A minibinder for 4-hydroxyphenylpyruvate dioxygenase

The starting design is a 66-residue minibinder that lays three helices against a largely hydrophobic surface of a eukaryotic 4-hydroxyphenylpyruvate dioxygenase. Every structure and every change in binding described here is computed, not measured.

Target sequence: MSAPVYTGFDHLTFTVSNAKQAASYYATRFGFRHVAYRGLETGSRDVVSHVVQQDKVVFVFESPLQPELRKDMTEDISRRGDAVKDVAFAVSDAETIYKKAVTRGAKSIHPPHEERDEHGSVILATVATYGDVQHTFVERRDYTGVFLPGFVDHKTALRWEDPLELLL

Starting binder: DDFFSALKKNDAGSYFDALIRRLKRKNDASDDDDDGGKGERAFKKLKREIRKAKAAAENMIKKFAQ

The predicted pose of the binder on its target:
Amino acid sequence: MSAPVYTGFDHLTFTVSNAKQAASYYATRFGFRHVAYRGLETGSRDVVSHVVQQDKVVFVFESPLQPELRKDMTEDISRRGDAVKDVAFAVSDAETIYKKAVTRGAKSIHPPHEERDEHGSVILATVATYGDVQHTFVERRDYTGVFLPGFVDHKTALRWEDPLELLL
Amino acid sequence: DDFFSALKKNDAGSYFDALIRRLKRKNDASDDDDDGGKGERAFKKLKREIRKAKAAAENMIKKFAQ
């Protein structure tokens, strides 16, 4: 018996002008629920990311916190508006699929690397072939966090994003 | 090269087509879909982006499958 090489799509990432607003729109209009956040409060100084989910479908909305730190994202947004940036695959062996993809002509965006937090680790690798869409291979070993290392759950993020309710 | 064959058989097209159908159903049920056409234009853009994602994924699978 061969083990499956991938188990499906891990997530889609959209590069957008306002990640919080986009996530709220999808939650309200399409019935997604908010699941995770990474941004200034978690130590990210250049990108904010909001994660929403419906069943097995996971969307990540990311936007630059400071345009000068992420001119690539800013230029993409100016040129294409809000658009899909990455179609991520859930895989059992990110290093092997990355090597095969690059050997067969894919452009390396980021070689295989481990990301880790208190909930475990994942292996990530990113390639592109053409066009504006790239692909991240996501190998989730024993990772138990809400999404990927460095993300916090939405309930925690609410404590930082709505201080006016606490004052009112 | 069983990995790329498995990706090909795990039919990216069906996944993205089902996604588009689900999003269309939710969009059609929205109370604010008569917003001077803004909701319809936004969904048209989303559908185009999902189709772009589908094509990219299928191309990735086909390009590296043997």

On the first helix, the binder's Phe3 and Leu7 cover the target's Tyr6, Phe89, Val91 and Ile97. The second helix runs from the target's Phe9 past Val57 and Phe59 to Phe30 and Arg29. The third sets the binder's Phe43 and Leu46 against target Phe30, and its Met60 against target Phe89, His135 and Phe137. Salt bridges join binder Asp1 to target Arg104 and binder Arg22 to target Asp55. All replacements below are in the binder.

The first candidate, isoleucine 50 to tyrosine, is predicted to bind more weakly than the starting design. The isoleucine only grazes the target's Leu12, Phe14 and Phe59, whereas the tyrosine packs against all three and hydrogen bonds to target Tyr26. However, binder Leu46 loses target Phe14, and binder Ser30 its hydrogen bond to target Arg29. The bigger ring may gain its contacts at its neighbors' expense.

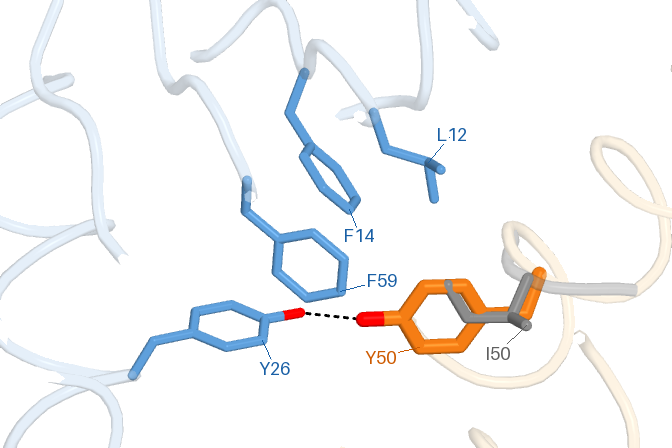
Isoleucine 50 to tyrosine, with the old side chain gray, the new one orange and the target's Leu12, Phe14, Tyr26 and Phe59 blue. Only one of the repeated predictions is pictured each time, with dashes for its possible hydrogen bonds; the text goes by what most predictions agree on, which may be fewer bonds.

Changing aspartate 1 to asparagine likely makes the binder neither tighter nor looser. The neutral amide gives up the salt bridge to target Arg104 and finds no lasting partner. An ion pair at a flexible chain end is apparently worth little.

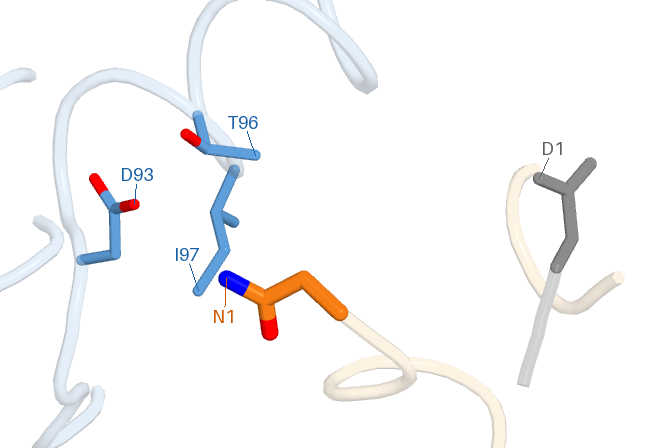
Aspartate 1 to asparagine near the target's Asp93, Thr96 and Ile97, with the old binder laid onto the new pose.

With phenylalanine 3 to isoleucine, phenylalanine 4 to tyrosine, lysine 52 to arginine and methionine 60 to lysine together, predicted affinity drops sharply. Position 3 lets go of target Val91 and Ile97, and Tyr4 makes no stable contact. Binder Arg52 gains a hydrogen bond to the backbone of target Val84, but Lys60 leaves the aromatic cluster and merely brushes target Thr129. Lost hydrophobic packing is a plausible cause, though this candidate cannot apportion the blame.

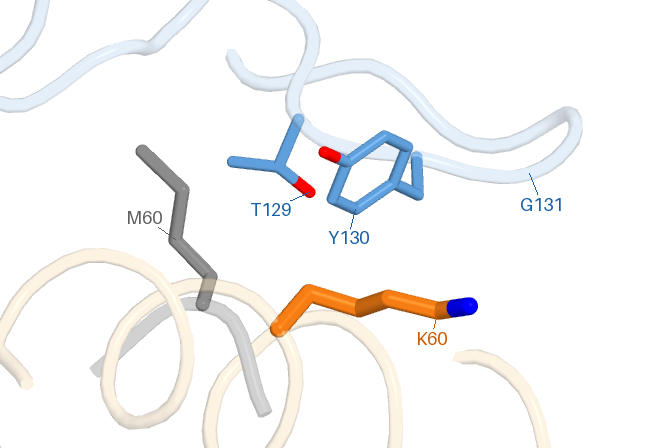
Methionine 60 to lysine beside the target's Thr129, Tyr130 and Gly131, with the old binder laid onto the new pose.

Replacing phenylalanine 43 with isoleucine may render the binder far less potent at binding, according to the prediction. Both side chains pack against target Phe30, so the contacts do not explain the loss. Perhaps the flat ring fits there, or supports the binder's own fold, in a way a branched side chain cannot.

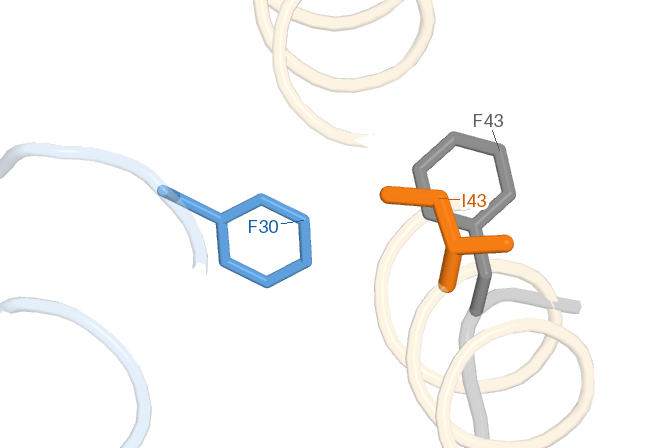
Phenylalanine 43 to isoleucine beside the target's Phe30.

Predicted binding is much weaker after phenylalanine 3 to leucine, leucine 23 to proline, leucine 46 to glutamate and alanine 53 to serine. The model cannot place this candidate reliably, so its contacts are unknown. Proline tends to break a helix, and glutamate would put a charge where the leucine met the target's Phe14, Tyr26 and Phe30; either could contribute.

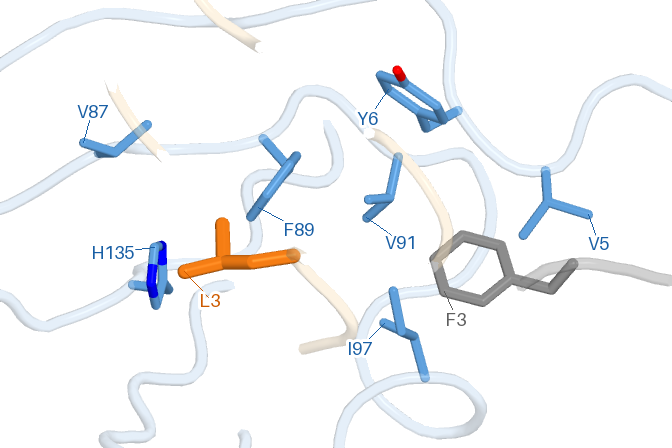
Phenylalanine 3 to leucine among the target's Tyr6, Phe89, Val91 and Ile97, with the variant laid onto the earlier design's pose.

The candidate carrying leucine 19 to glycine, lysine 26 to phenylalanine, alanine 57 to glutamate and asparagine 59 to arginine is predicted to be a far weaker binder than the best design so far. Its position on the target is also uncertain. Glycine removes the side chain that covered target Val57 and Phe59, and glutamate brings charge to a spot that faced target Phe9, but neither is tested alone.

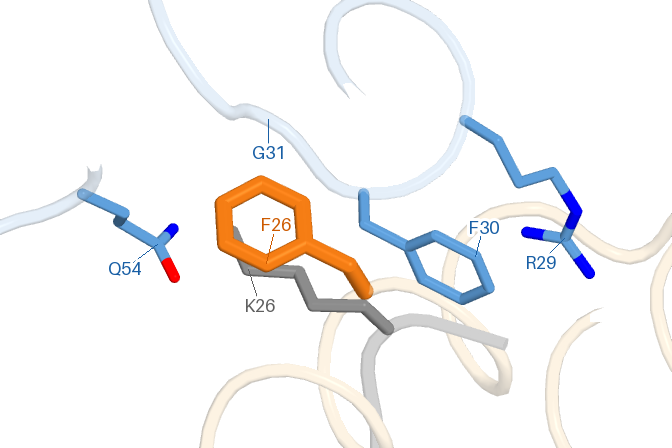
Lysine 26 to phenylalanine near the target's Arg29, Phe30 and Gln54.

Changing arginine 22 to threonine likely makes for a looser binder. Threonine is short and uncharged, and the salt bridge to target Asp55 disappears. A new hydrogen bond from binder Lys26 to target Gln54 does not seem to compensate, which suggests that this ion pair, anchored on a helix, is worth keeping.

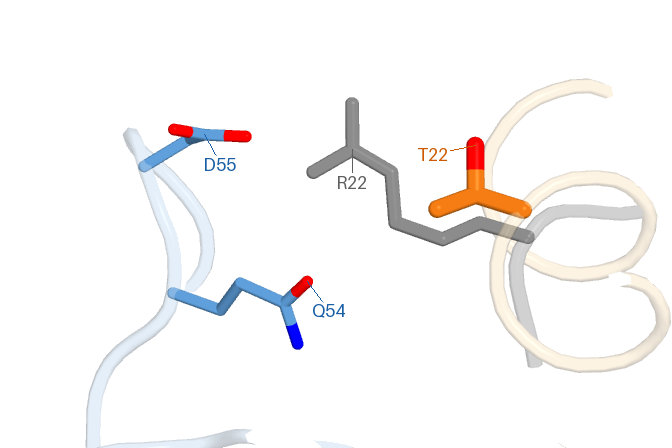
Arginine 22 to threonine beside the target's Gln54 and Asp55.

Under aspartate 32 to glutamine, predicted affinity holds steady. Either residue only skims target Arg29 from the binder's loop, so the charge probably matters little. Binder Asn59 also stops packing on target Tyr130, at no evident cost.

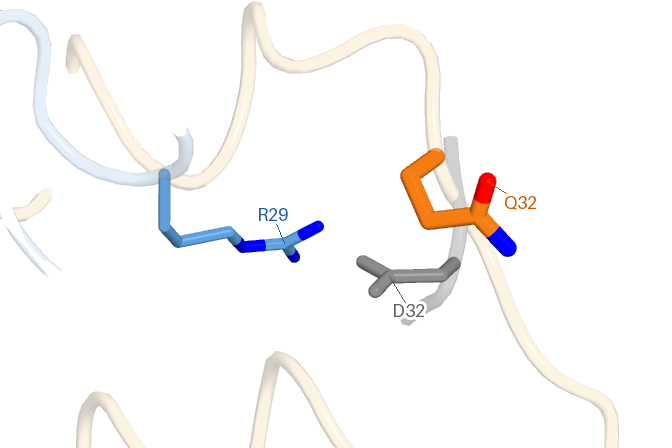
Aspartate 32 to glutamine near the target's Arg29.

Methionine 60 to lysine, this time alone, is expected to leave the binder far less potent at binding. The methionine lies against the target's Phe89, His135 and Phe137; the lysine turns to target Thr129, hydrogen bonding to it and to the backbone of Tyr130. Those polar contacts seem a poor exchange for buried nonpolar surface. This replacement could by itself account for the large loss in the earlier combination that contained it.

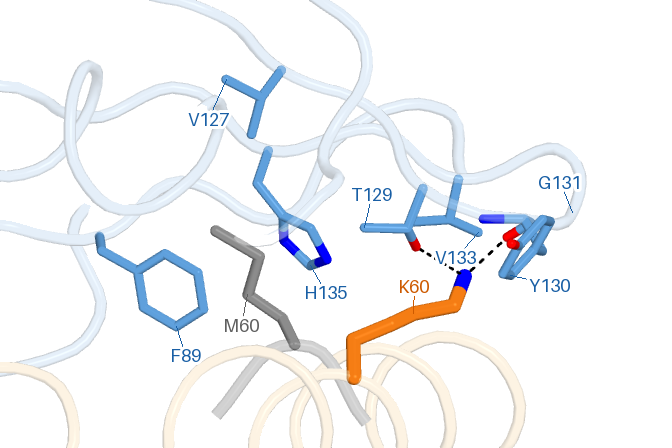
Methionine 60 to lysine among the target's Phe89, Thr129, Tyr130 and His135.

Computed binding after asparagine 10 to phenylalanine is about the same. The asparagine rests on target Tyr6 and the new ring on target Phe9, so one contact appears simply to stand in for another.

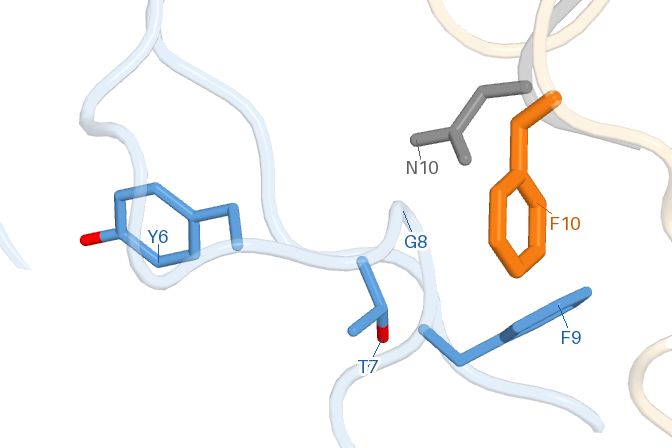
Asparagine 10 to phenylalanine alongside the target's Tyr6 to Phe9.

Combining tyrosine 15 to arginine, leucine 19 to arginine, leucine 46 to tyrosine and glutamate 49 to aspartate gives a much weaker predicted binder than the best design so far. No trustworthy pose emerges. The arginines put charge where the binder covered target Phe9, Val57 and Phe59, the tyrosine adds bulk, and the shorter aspartate may fail to reach the backbone of target Val84. Their separate effects are unknown.

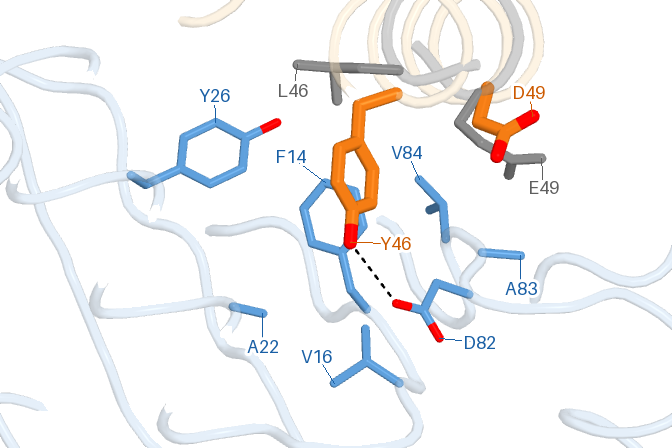
Leucine 46 to tyrosine and glutamate 49 to aspartate near the target's Phe14, Tyr26, Ala83 and Val84.

Leucine 23 to isoleucine likely leaves binding neither tighter nor looser. The leucine packs on target Phe30 and Phe32, while its isomer hardly reaches Phe30. New contacts may offset this: the binder's Arg22, Lys38 and Leu46 meet the target's Gln54, Tyr25 and Phe59, respectively.

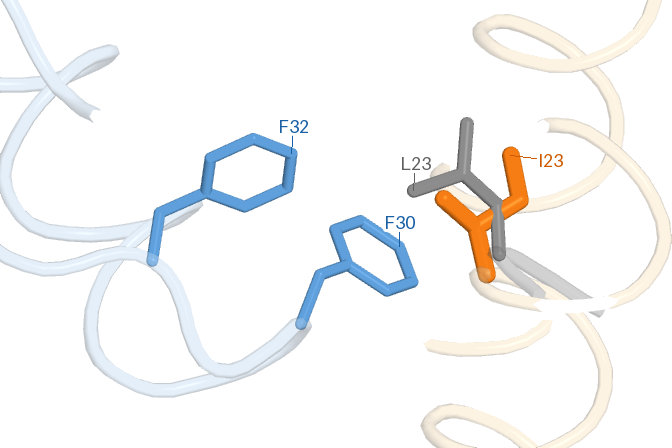
Leucine 23 to isoleucine beside the target's Phe30 and Phe32.

Under alanine 6 to glutamine, predicted affinity goes up, and this candidate becomes the best design so far. The alanine grazes target Tyr6 and the glutamine holds no target contact, so the site itself offers no explanation. Binder Phe4 now packs on target Phe137, which hints that the first helix sits a little differently.

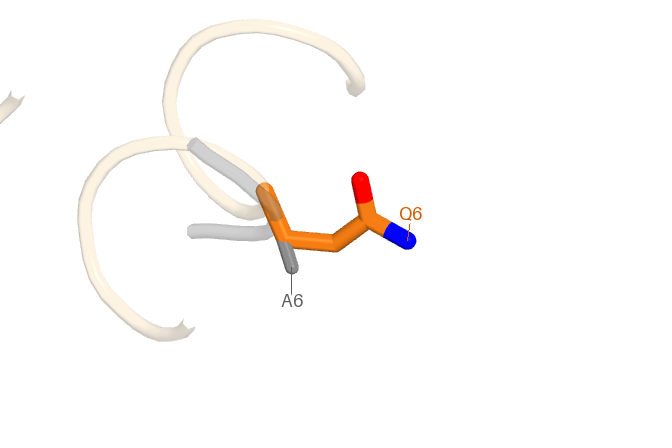
Alanine 6 to glutamine, with no target residue close enough to draw.

On that new background, phenylalanine 64 to leucine is expected to leave the binder about equally potent at binding. The ring packs on the target's Arg104, Ala106 and Thr129; the leucine settles on its Lys100, Ala101 and Phe137, and the backbone hydrogen bond moves from Arg104 to Lys100. Binder Phe4 gains target Phe89 as binder Phe3 loses both it and Ile97. The trades seem to cancel, and the replacement is not kept.

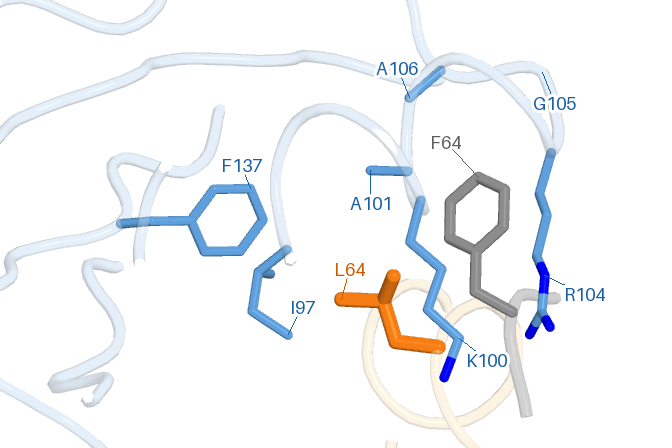
Phenylalanine 64 to leucine among the target's Lys100, Ala101, Arg104 and Phe137.

Predicted binding is stronger after aspartate 1 to glutamate, serine 30 to asparagine, lysine 52 to arginine and phenylalanine 64 to leucine, and all four are carried forward. Position 1 has no stable contact before or after. Binder Asn30 adds a hydrogen bond from its backbone to target Arg29. Binder Arg52 bonds to the backbone of target Val84, though it remains near the like-charged Arg80. Leu64 keeps the ring's partners and adds target Ala101, while binder Phe3 and Phe4 gain packing too. The leucine alone made no predicted difference, so the benefit presumably involves the others, singly or in combination.

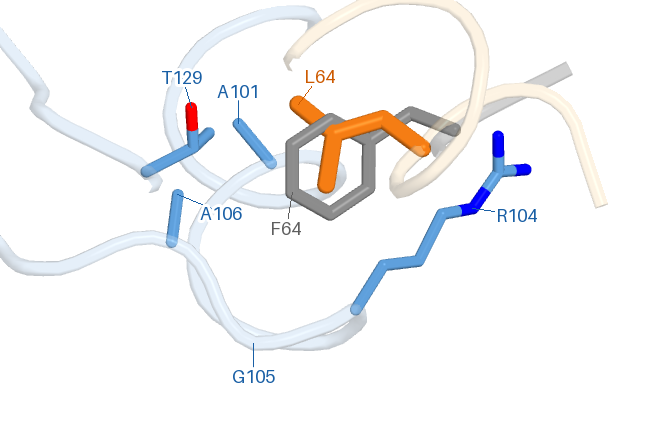
Phenylalanine 64 to leucine among the target's Ala101, Arg104, Ala106 and Thr129.

The candidate with phenylalanine 4 to proline, tyrosine 15 to serine, aspartate 34 to glutamate and asparagine 59 to histidine is predicted to bind far more weakly than the best design so far. Proline gives up the target's Ile97, Lys100, Ala101 and Phe137, and serine loses its Phe9. Glu34 has no lasting contact, and His59 meets target Thr129. Binder Phe3 also loses target Val91 and Phe137, and binder Asp2 its salt bridge to target Arg104, so a disturbed first helix is a likely contributor.

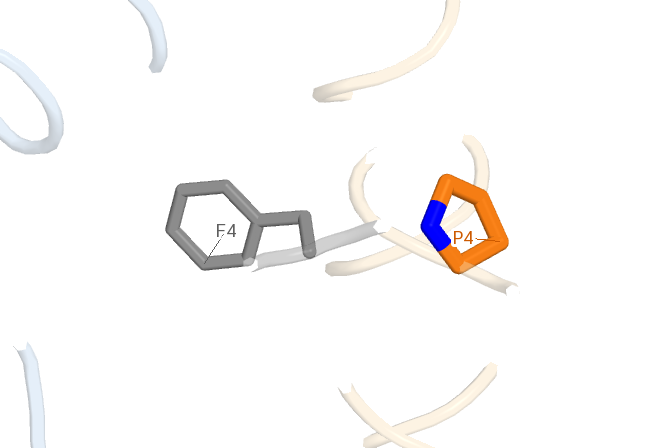
Phenylalanine 4 to proline, with the old binder laid onto the new pose and no target residue close enough to draw.

Asparagine 59 to histidine alone likely makes the binder neither tighter nor looser. The ring packs on target Tyr130, which the asparagine now only brushes, to no apparent benefit. This points to the other three replacements as the source of the preceding loss.

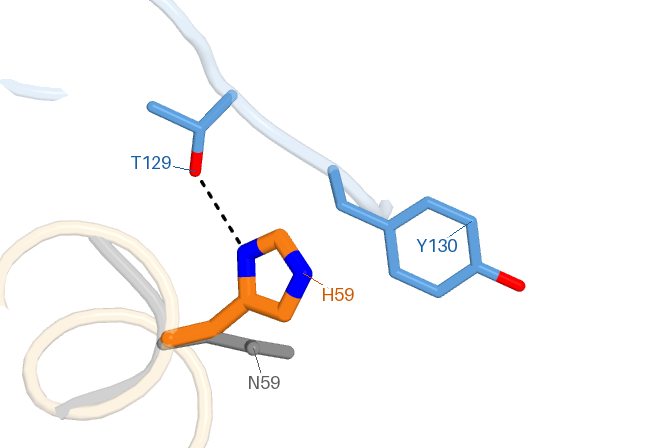
Asparagine 59 to histidine beside the target's Thr129 and Tyr130.

With tyrosine 15 to alanine, lysine 45 to arginine, lysine 63 to glutamate and glutamine 66 to asparagine, predicted affinity falls steeply. Position 15 again loses target Phe9, and Arg45 finds no firm partner. Position 63 shifts from target Gly105 and Thr129 to Tyr130, and Asn66 lets go of target Arg104. Every candidate lacking binder Tyr15 has fared much worse, but always with other replacements, so its importance remains an inference.

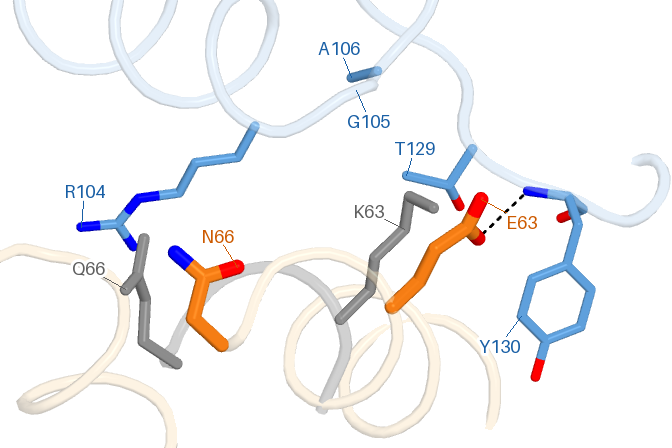
Lysine 63 to glutamate and glutamine 66 to asparagine near the target's Arg104, Gly105, Thr129 and Tyr130.

The best design overall carries Glu1, Gln6, Asn30, Arg52 and Leu64. It is predicted to bind far better than the starting design, and its interface is modelled with confidence.

Final binder: EDFFSQLKKNDAGSYFDALIRRLKRKNDANDDDDDGGKGERAFKKLKREIRRAKAAAENMIKKLAQ

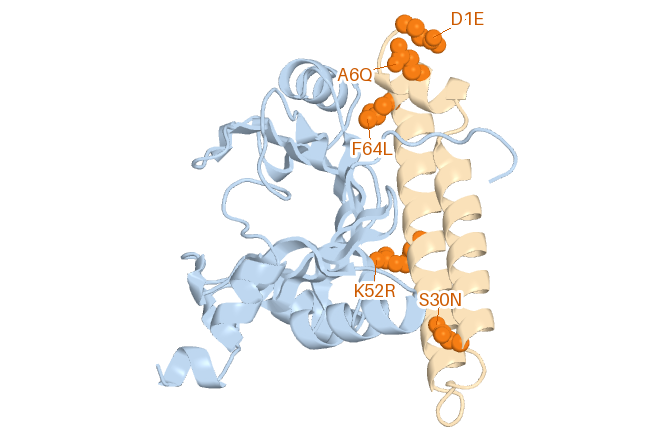
The whole final complex, with the target pale blue, the binder pale orange and the side chains that differ from the start as orange spheres.

For this target, the predictions favor broad nonpolar coverage with a few polar anchors. Single replacements argue most clearly for the binder's Met60 against target Phe89 and His135, its Phe43 against target Phe30, and its Arg22 paired with target Asp55. Isoleucine is preferred to the bulkier tyrosine at position 50. Less directly, the predictions support aromatic rings at binder positions 3 and 4 over target Ile97 and Phe137, Tyr15 over target Phe9, and leucines at 19 and 46 over target Phe59, Phe14 and Tyr26. Binder position 23 accepts leucine or isoleucine, and 64 phenylalanine or leucine.

At the margins, the predictions favor glutamine at binder position 6 and, as part of a group, Asn30 and Arg52 hydrogen bonding to target Arg29 and Val84. Binder positions 1, 10, 32 and 59 tolerate the single replacements tried. What the predictions disfavor is charge on the hydrophobic face and, judging from the combined replacements, helix-breaking residues and the loss of aromatic rings that rest on the target.